User: The target is a PqqA binding protein from Pseudomonadota: MGPDVIPTFASTHRLQWEEAQDCHVILYPEGMVKLNPTSAEILQQCDGEKDVKTIIEDLQKKYSGADLEEDILKFLEVAHGNGWIRTK

The starting design is a 93-residue minibinder: SNEAEEKFENEVDAQVGKILTLADWLIETYKERLEEGEYSEERFENSKEFYYKVAKEWYPNSEKLQKAIEKFYEKMEKASEELEKKKEELEAQ

Here is the predicted structure of the unmutated complex.
Amino acid sequence: MGPDVIPTFASTHRLQWEEAQDCHVILYPEGMVKLNPTSAEILQQCDGEKDVKTIIEDLQKKYSGADLEEDILKFLEVAHGNGWIRTK
Amino acid sequence: SNEAEEKFENEVDAQVGKILTLADWLIETYKERLEEGEYSEERFENSKEFYYKVAKEWYPNSEKLQKAIEKFYEKMEKASEELEKKKEELEAQ
Repeated sequence: MGPDVIPTFASTHRLQWEEAQDCHVILYPEGMVKLNPTSAEILQQCDGEKDVKTIIEDLQKKYSGADLEEDILKFLEVAHGNGWIRTK
Repeated sequence: SNEAEEKFENEVDAQVGKILTLADWLIETYKERLEEGEYSEERFENSKEFYYKVAKEWYPNSEKLQKAIEKFYEKMEKASEELEKKKEELEAQ
């Protein structure tokens, strides 16, 4: 996924905090997926305005400059393949 | 104590809202699928039963949340009738 691509969380899915499970979940008509905190944070950045480069930079700054690029790119490919995000 | 009680009630009310908006969101999603030719009564029924079961398991001890879960189910049952009627109308076109 290129650095200038702009991901958007898909309107066919619902990202929601679930208090009983103490995690974010992705809801879709046929089921749900529980998310770890890192995955939920990446998806929350997919607002249709930030490109991939900016998402990586913002998250690396938040986590004291940790090298997250490969992990974020890998997750965004998985998310796109699952239909959780759309790309421009 | 009044502050703690008010905060607890606000959390329950927020969760009631999430349950009821889930029904509305599912119903709108299936209406869109119906217009695209991708609706089946079986899929709608499975969705209703899945989320009913999950909600009942997650919130077993709140009467207010249990009432919201039953309201969710009632909304989904009513929507099923409306979706079947709409399907018949579209097939007649």

Where do they meet?

Expert: The binder's first two helices lie against target strands and loops, around His13 to Gln21 and Leu27 to Met32. Every structure and outcome here is a computed prediction, not a laboratory measurement. From here on, residues are the binder's unless marked as the target's, and the baseline is the best design so far.

User: Can Thr21 to Ser with Trp25 to Gln be regarded as beneficial for engagement?

Expert: No, the pair is predicted to be strongly detrimental. In helix 1, Thr21 hydrogen-bonds to target Arg14, and Trp25 rests against target His13, Arg14 and Tyr28. The mutant cannot be placed reliably. Losing the broad ring is a plausible cause, though the mutations aren't separated.

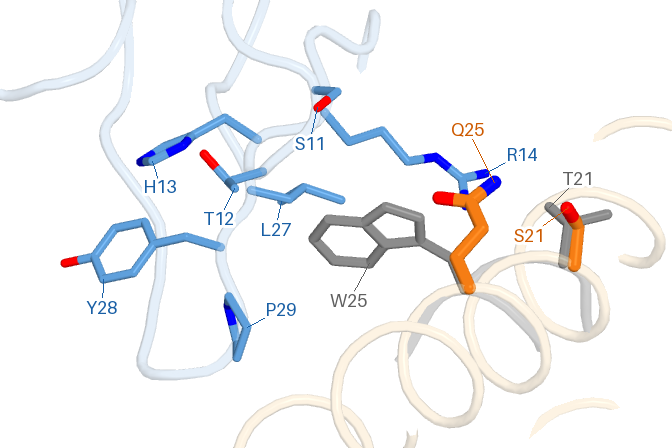
Thr21 to Ser and Trp25 to Gln, overlaid on the earlier pose near target Arg14 and Tyr28, with old side chains gray, new ones orange and target residues blue. Dashes in these pictures mark polar contacts in a single prediction; the text counts only contacts that most of the models share.

User: Trp58 to Tyr: good idea or bad idea for binding?

Expert: Bad idea; predicted binding drops. Trp58, in helix 2, covers target Glu18, Ala20, Gln21 and Met32. The mutant has no dependable pose, so contacts can't explain why tyrosine falls short here.

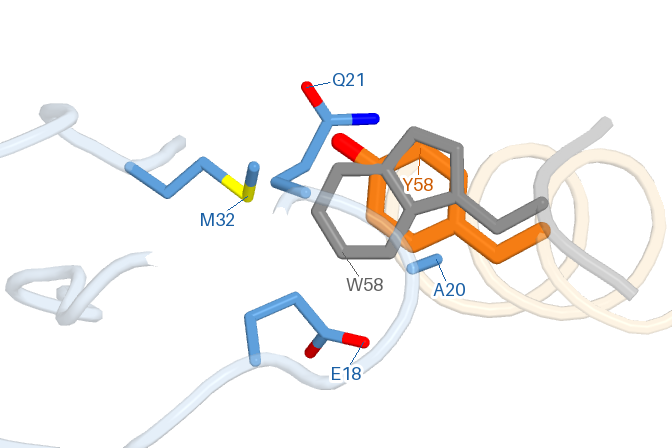
Trp58 to Tyr beside target Glu18, Ala20, Gln21 and Met32.

User: Predict the consequence of Trp58 to Lys.

Expert: Probably weaker engagement. The placement is again uncertain, but a flexible, charged chain seems a poor substitute for a flat ring against target Ala20 and Met32.

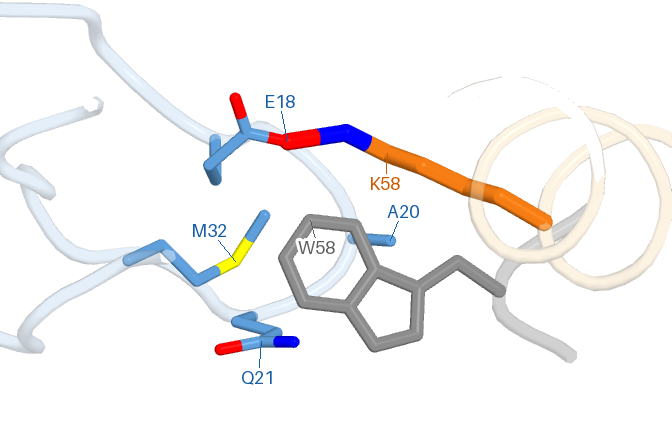
Trp58 to Lys near target Ala20 and Met32.

User: Is the interaction likely to be reinforced by Glu11 to Lys?

Expert: Yes, likely reinforced. Glu11, in helix 1, has no lasting target contact, whereas lysine reaches target Glu19, and Tyr59 gains a hydrogen bond to the target's Ala20 backbone. A positive charge probably suits this acidic patch. Lys11 enters the baseline.

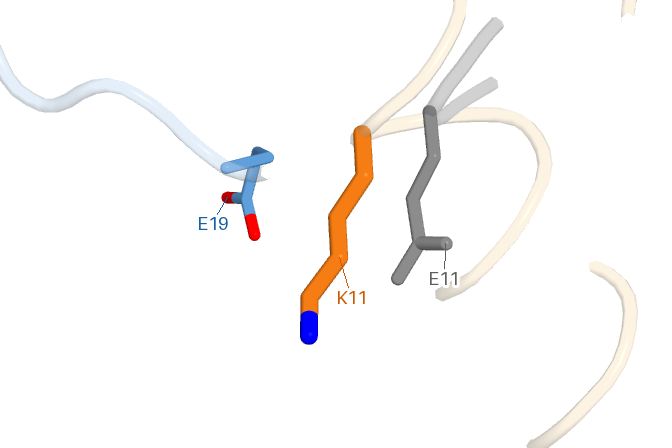
Glu11 to Lys beside target Glu19.

User: Is Thr21 to Ser with Arg33 to Glu neutral for binding?

Expert: Yes, neutral in the prediction, so the baseline stands. Serine keeps a hydroxyl and the hydrogen bonds to target Arg14. Glu33, in helix 1, loses arginine's contact with target Pro29 and its salt bridge to target Glu30. Arg43 takes over that bridge, which may compensate.

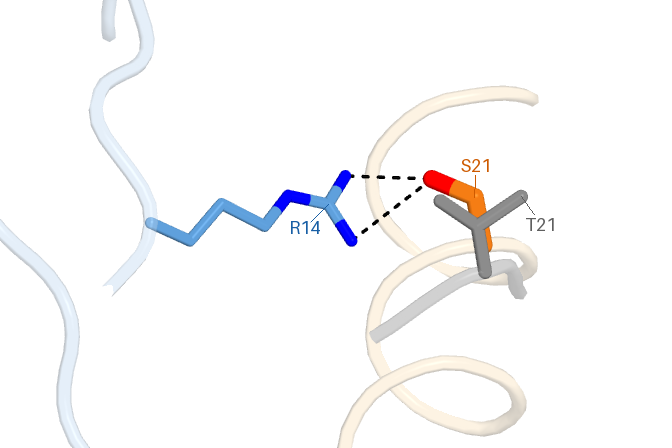
Thr21 to Ser beside target Arg14.

User: Rate Thr21 to Ser with Thr29 to Ile: helps, hurts, or neutral?

Expert: Helps predicted binding greatly. Thr29, in helix 1, only grazes target Pro29, while isoleucine nestles against target Thr12 and Pro29. Ser21 keeps the side-chain hydrogen bond to target Arg14 but loses the backbone one. Fuller hydrophobic packing is the likely gain, although Ile29 isn't tested alone. Both mutations join the baseline.

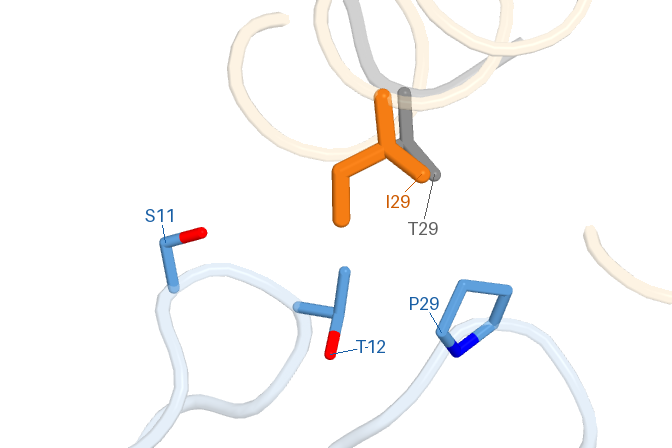
Thr29 to Ile near target Thr12 and Pro29.

User: Can Trp25 to Gln with Lys71 to Glu be regarded as beneficial?

Expert: No, it is modelled as detrimental. Trp25 now spans target Thr12, His13, Arg14, Leu27 and Tyr28, of which glutamine keeps only Arg14, with a hydrogen bond. Position 71, in helix 3, has no steady contact either way. Hydrogen bonds gained by Gln15 and Tyr30 apparently can't offset the missing ring and reduced contact with target Ala20.

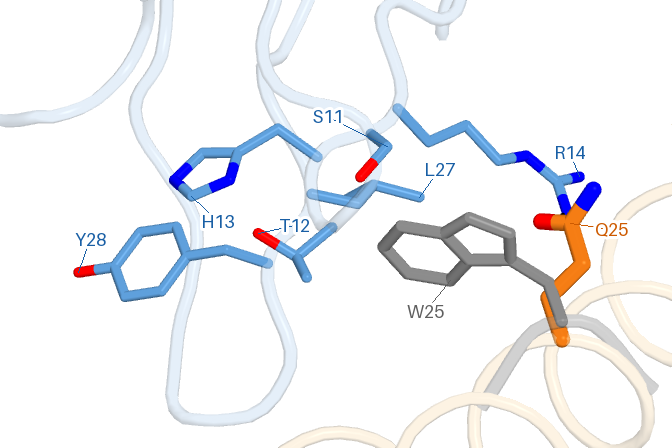
Trp25 to Gln near target His13, Arg14 and Tyr28.

User: Glu5 to Phe with Trp58 to Phe: good idea or bad?

Expert: Neither, really. Predicted binding holds steady, and neither is kept. Position 5, in helix 1, makes no stable target contact before or after. Phe58 meets the same target residues as tryptophan, suggesting a smaller ring can serve.

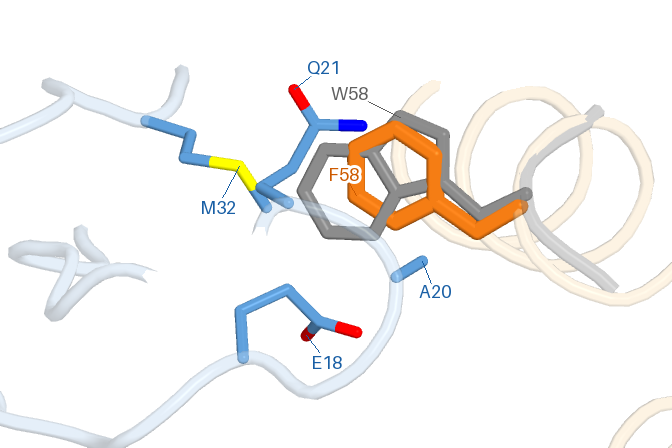
Trp58 to Phe beside target Glu18, Ala20, Gln21 and Met32.

User: Predict the consequence of Phe8 to Leu with Trp25 to Gln.

Expert: Probably weaker engagement. Neither residue at position 8, in helix 1, engages the target, and Gln25 again holds only target Arg14. Leu22 and Tyr30 gain contacts, but the recurring decline points to the lost tryptophan.

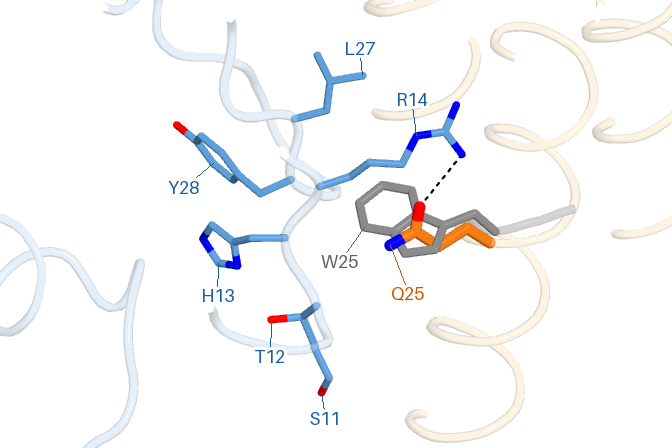
Trp25 to Gln near target Thr12, Arg14 and Leu27.

User: Is the interaction likely to be reinforced by Lys18 to Ala with Trp58 to Phe?

Expert: No, likely undermined. Lys18, in helix 1, lies along target Gln16 and hydrogen-bonds to target Arg14 and the target's Trp17 backbone. Alanine merely brushes that arginine. Since Phe58 keeps its contacts and is tolerated in the earlier mutant, losing lysine's reach is the likelier cause.

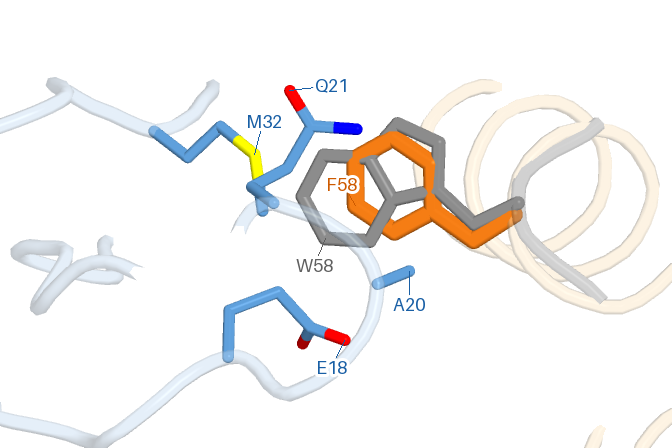
Trp58 to Phe near target Ala20 and Met32.

User: Is Arg33 to Glu alone a neutral change?

Expert: Yes, it is computed to be neutral, and Arg33 stays. The position loses its hold on target Pro29 and Glu30, but that glutamate gains a salt bridge from Arg43 and a hydrogen bond from Asn46. Its partners seem interchangeable.

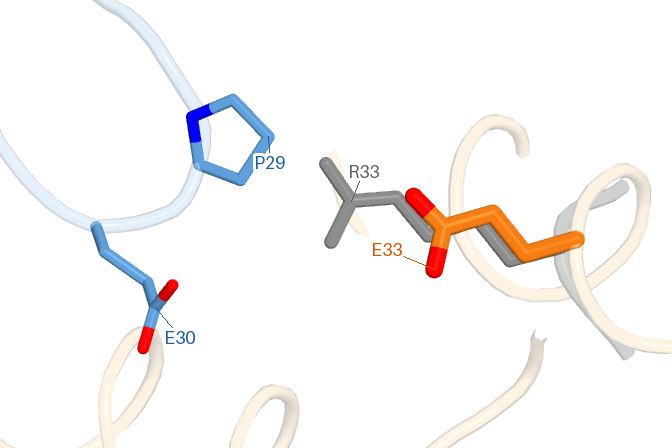
Arg33 to Glu beside target Pro29 and Glu30.

User: Rate Leu22 to Tyr with Trp25 to Ala: helps, hurts, or neutral?

Expert: Hurts badly, by prediction. Tyr22, in helix 1, presses on target Arg14 and Leu27, which leucine only skims, and hydrogen-bonds to the target's Tyr28 backbone. But Ala25 gives up nearly all of tryptophan's contact, and Tyr51 loses its bonds to the backbone of target Tyr28 and Gly31. A neighboring ring apparently can't replace Trp25.

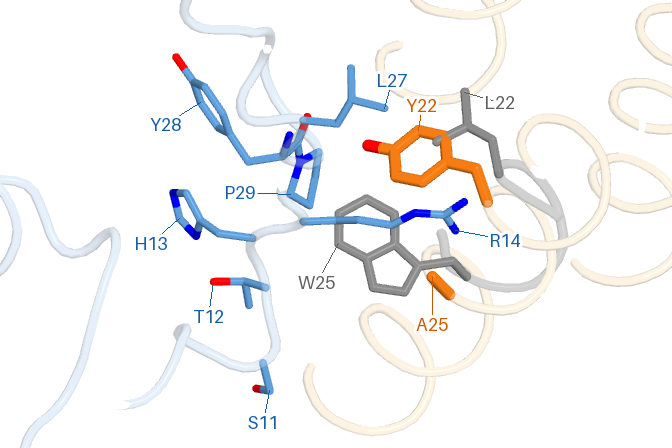
Leu22 to Tyr and Trp25 to Ala near target Arg14, Leu27 and Tyr28.

User: Can Tyr30 to Leu be regarded as beneficial?

Expert: No, it is expected to be detrimental. Tyr30, in helix 1, leans on target Pro29, and leucine doesn't sustain that contact. Aromatic faces pair well with proline rings, so being hydrophobic may not suffice.

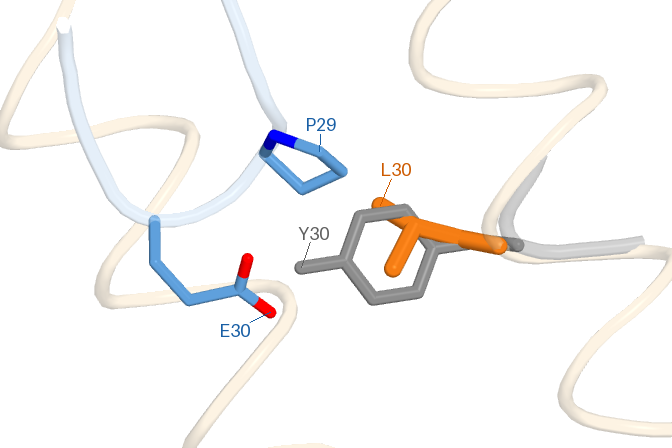
Tyr30 to Leu beside target Pro29 and Glu30.

User: Leu22 to Gln: good idea or bad?

Expert: Bad idea; modelled binding drops. Both residues only skim target Arg14 and Leu27, but Lys18 and Ser21 lose their hydrogen bonds to that arginine. Leucine may help position it, while a polar amide may unsettle it.

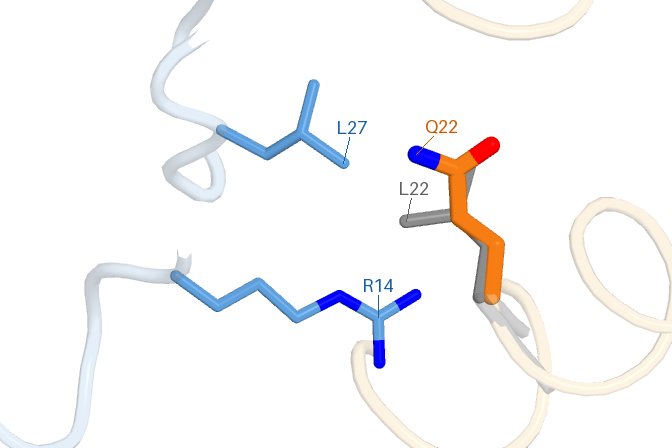
Leu22 to Gln beside target Arg14 and Leu27.

User: Predict the consequence of Ala55 to Tyr with Trp58 to Tyr.

Expert: Probably stronger engagement. Ala55, in helix 2, has no steady target contact, whereas tyrosine lightly touches target Gln16, Glu18, Leu27 and Met32. Tyr58 retains tryptophan's partners, and target Glu18 gains a hydrogen bond from Gln15 and packing from Tyr59. Tyr58 alone fares worse in the starting design, so it may depend on Tyr55 or the intervening mutations. Both tyrosines enter the baseline.

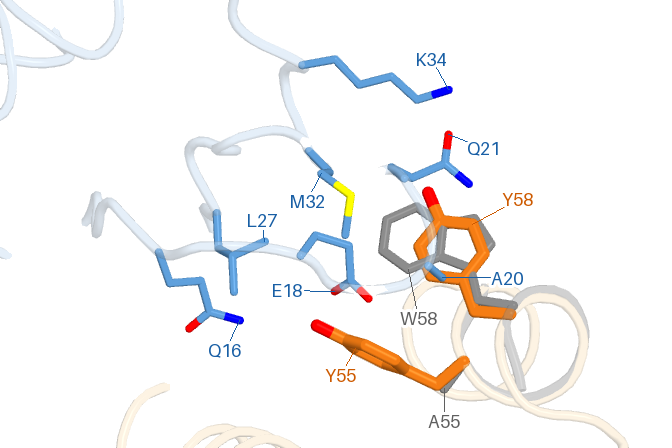
Ala55 to Tyr and Trp58 to Tyr near target Gln16, Glu18, Leu27 and Met32.

User: Is the interaction likely to be reinforced by Gln15 to Leu with Tyr58 to Trp?

Expert: No, likely undermined. Leu15, in helix 1, touches target Glu19 but cannot make glutamine's hydrogen bond to target Glu18. Trp58 covers the same patch as tyrosine. Tyr59 also releases target Glu18, though Tyr55 gains bonds to it and target Gln16. The rearranged polar network may be the cost, with neither mutation isolated.

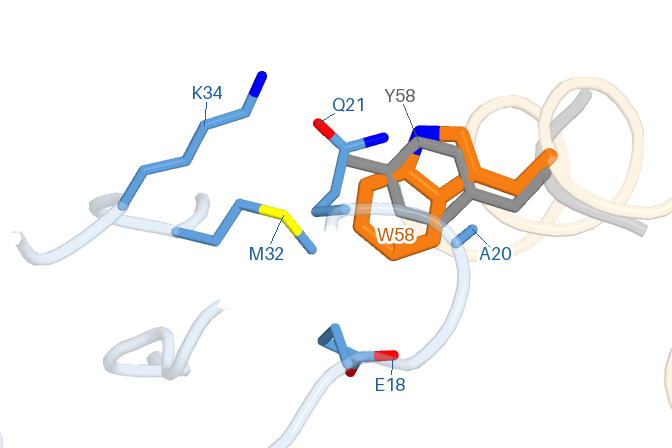
Tyr58 to Trp near target Glu18, Gln21 and Met32.

User: Is Ile29 to Asn neutral as far as binding goes?

Expert: No, it's predicted to be detrimental. Asparagine still meets target Pro29 but loses target Thr12, while Gln15 and Lys18 also shed contacts. Being similar in size but polar, it supports a hydrophobic preference here.

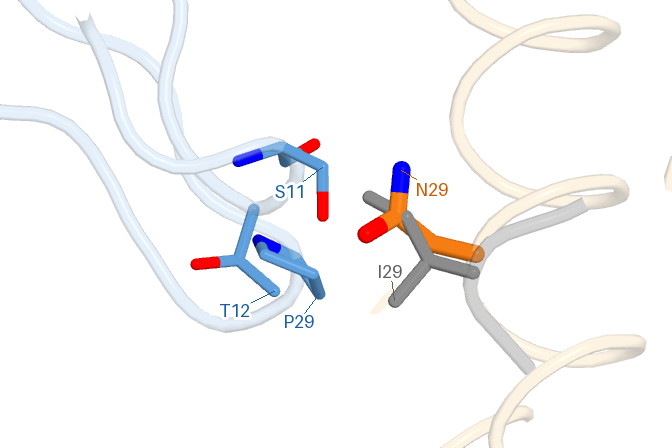
Ile29 to Asn near target Thr12 and Pro29.

User: Which design is best overall?

Expert: The one carrying Glu11 to Lys, Thr21 to Ser, Thr29 to Ile, Ala55 to Tyr and Trp58 to Tyr. Its interface is confidently modelled, and its predicted binding is far better than the starting design's: SNEAEEKFENKVDAQVGKILSLADWLIEIYKERLEEGEYSEERFENSKEFYYKVYKEYYPNSEKLQKAIEKFYEKMEKASEELEKKKEELEAQ

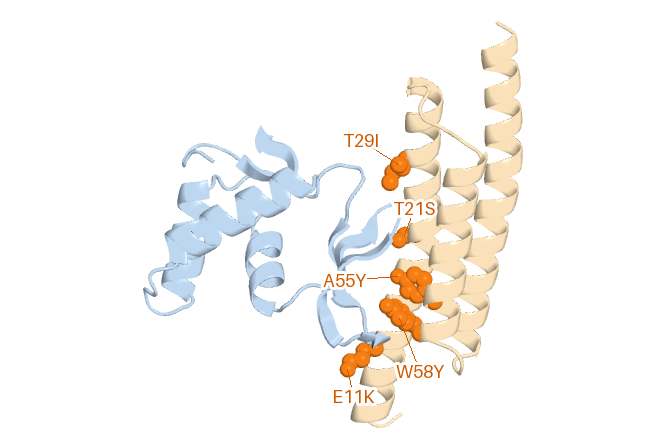
The final complex, with the target pale blue, the binder pale orange and side chains that differ from the start as orange spheres.

User: What does this target want from a binder?

Expert: The predictions favor broad nonpolar packing around target Thr12, Arg14 and Pro29: tryptophan at 25, hydrophobic isoleucine at 29 and an aromatic ring at 30, with Leu22 in support. They also favor a ring at 58 over target Ala20 and Met32, with tyrosine doing well there only in the design that adds Tyr55.

The preferred models have Lys18, Ser47 and Tyr51 bonding to the target's backbone, and a small hydroxyl at 21 for target Arg14. Gln15 and Tyr59 hydrogen-bond to target Glu18, while a positive charge at 11 faces target Glu19. The Arg33 salt bridge looks dispensable.

The predictions argue against removing the rings at 25, 30 or 58, shortening Lys18, or placing polar amides at 22 or 29.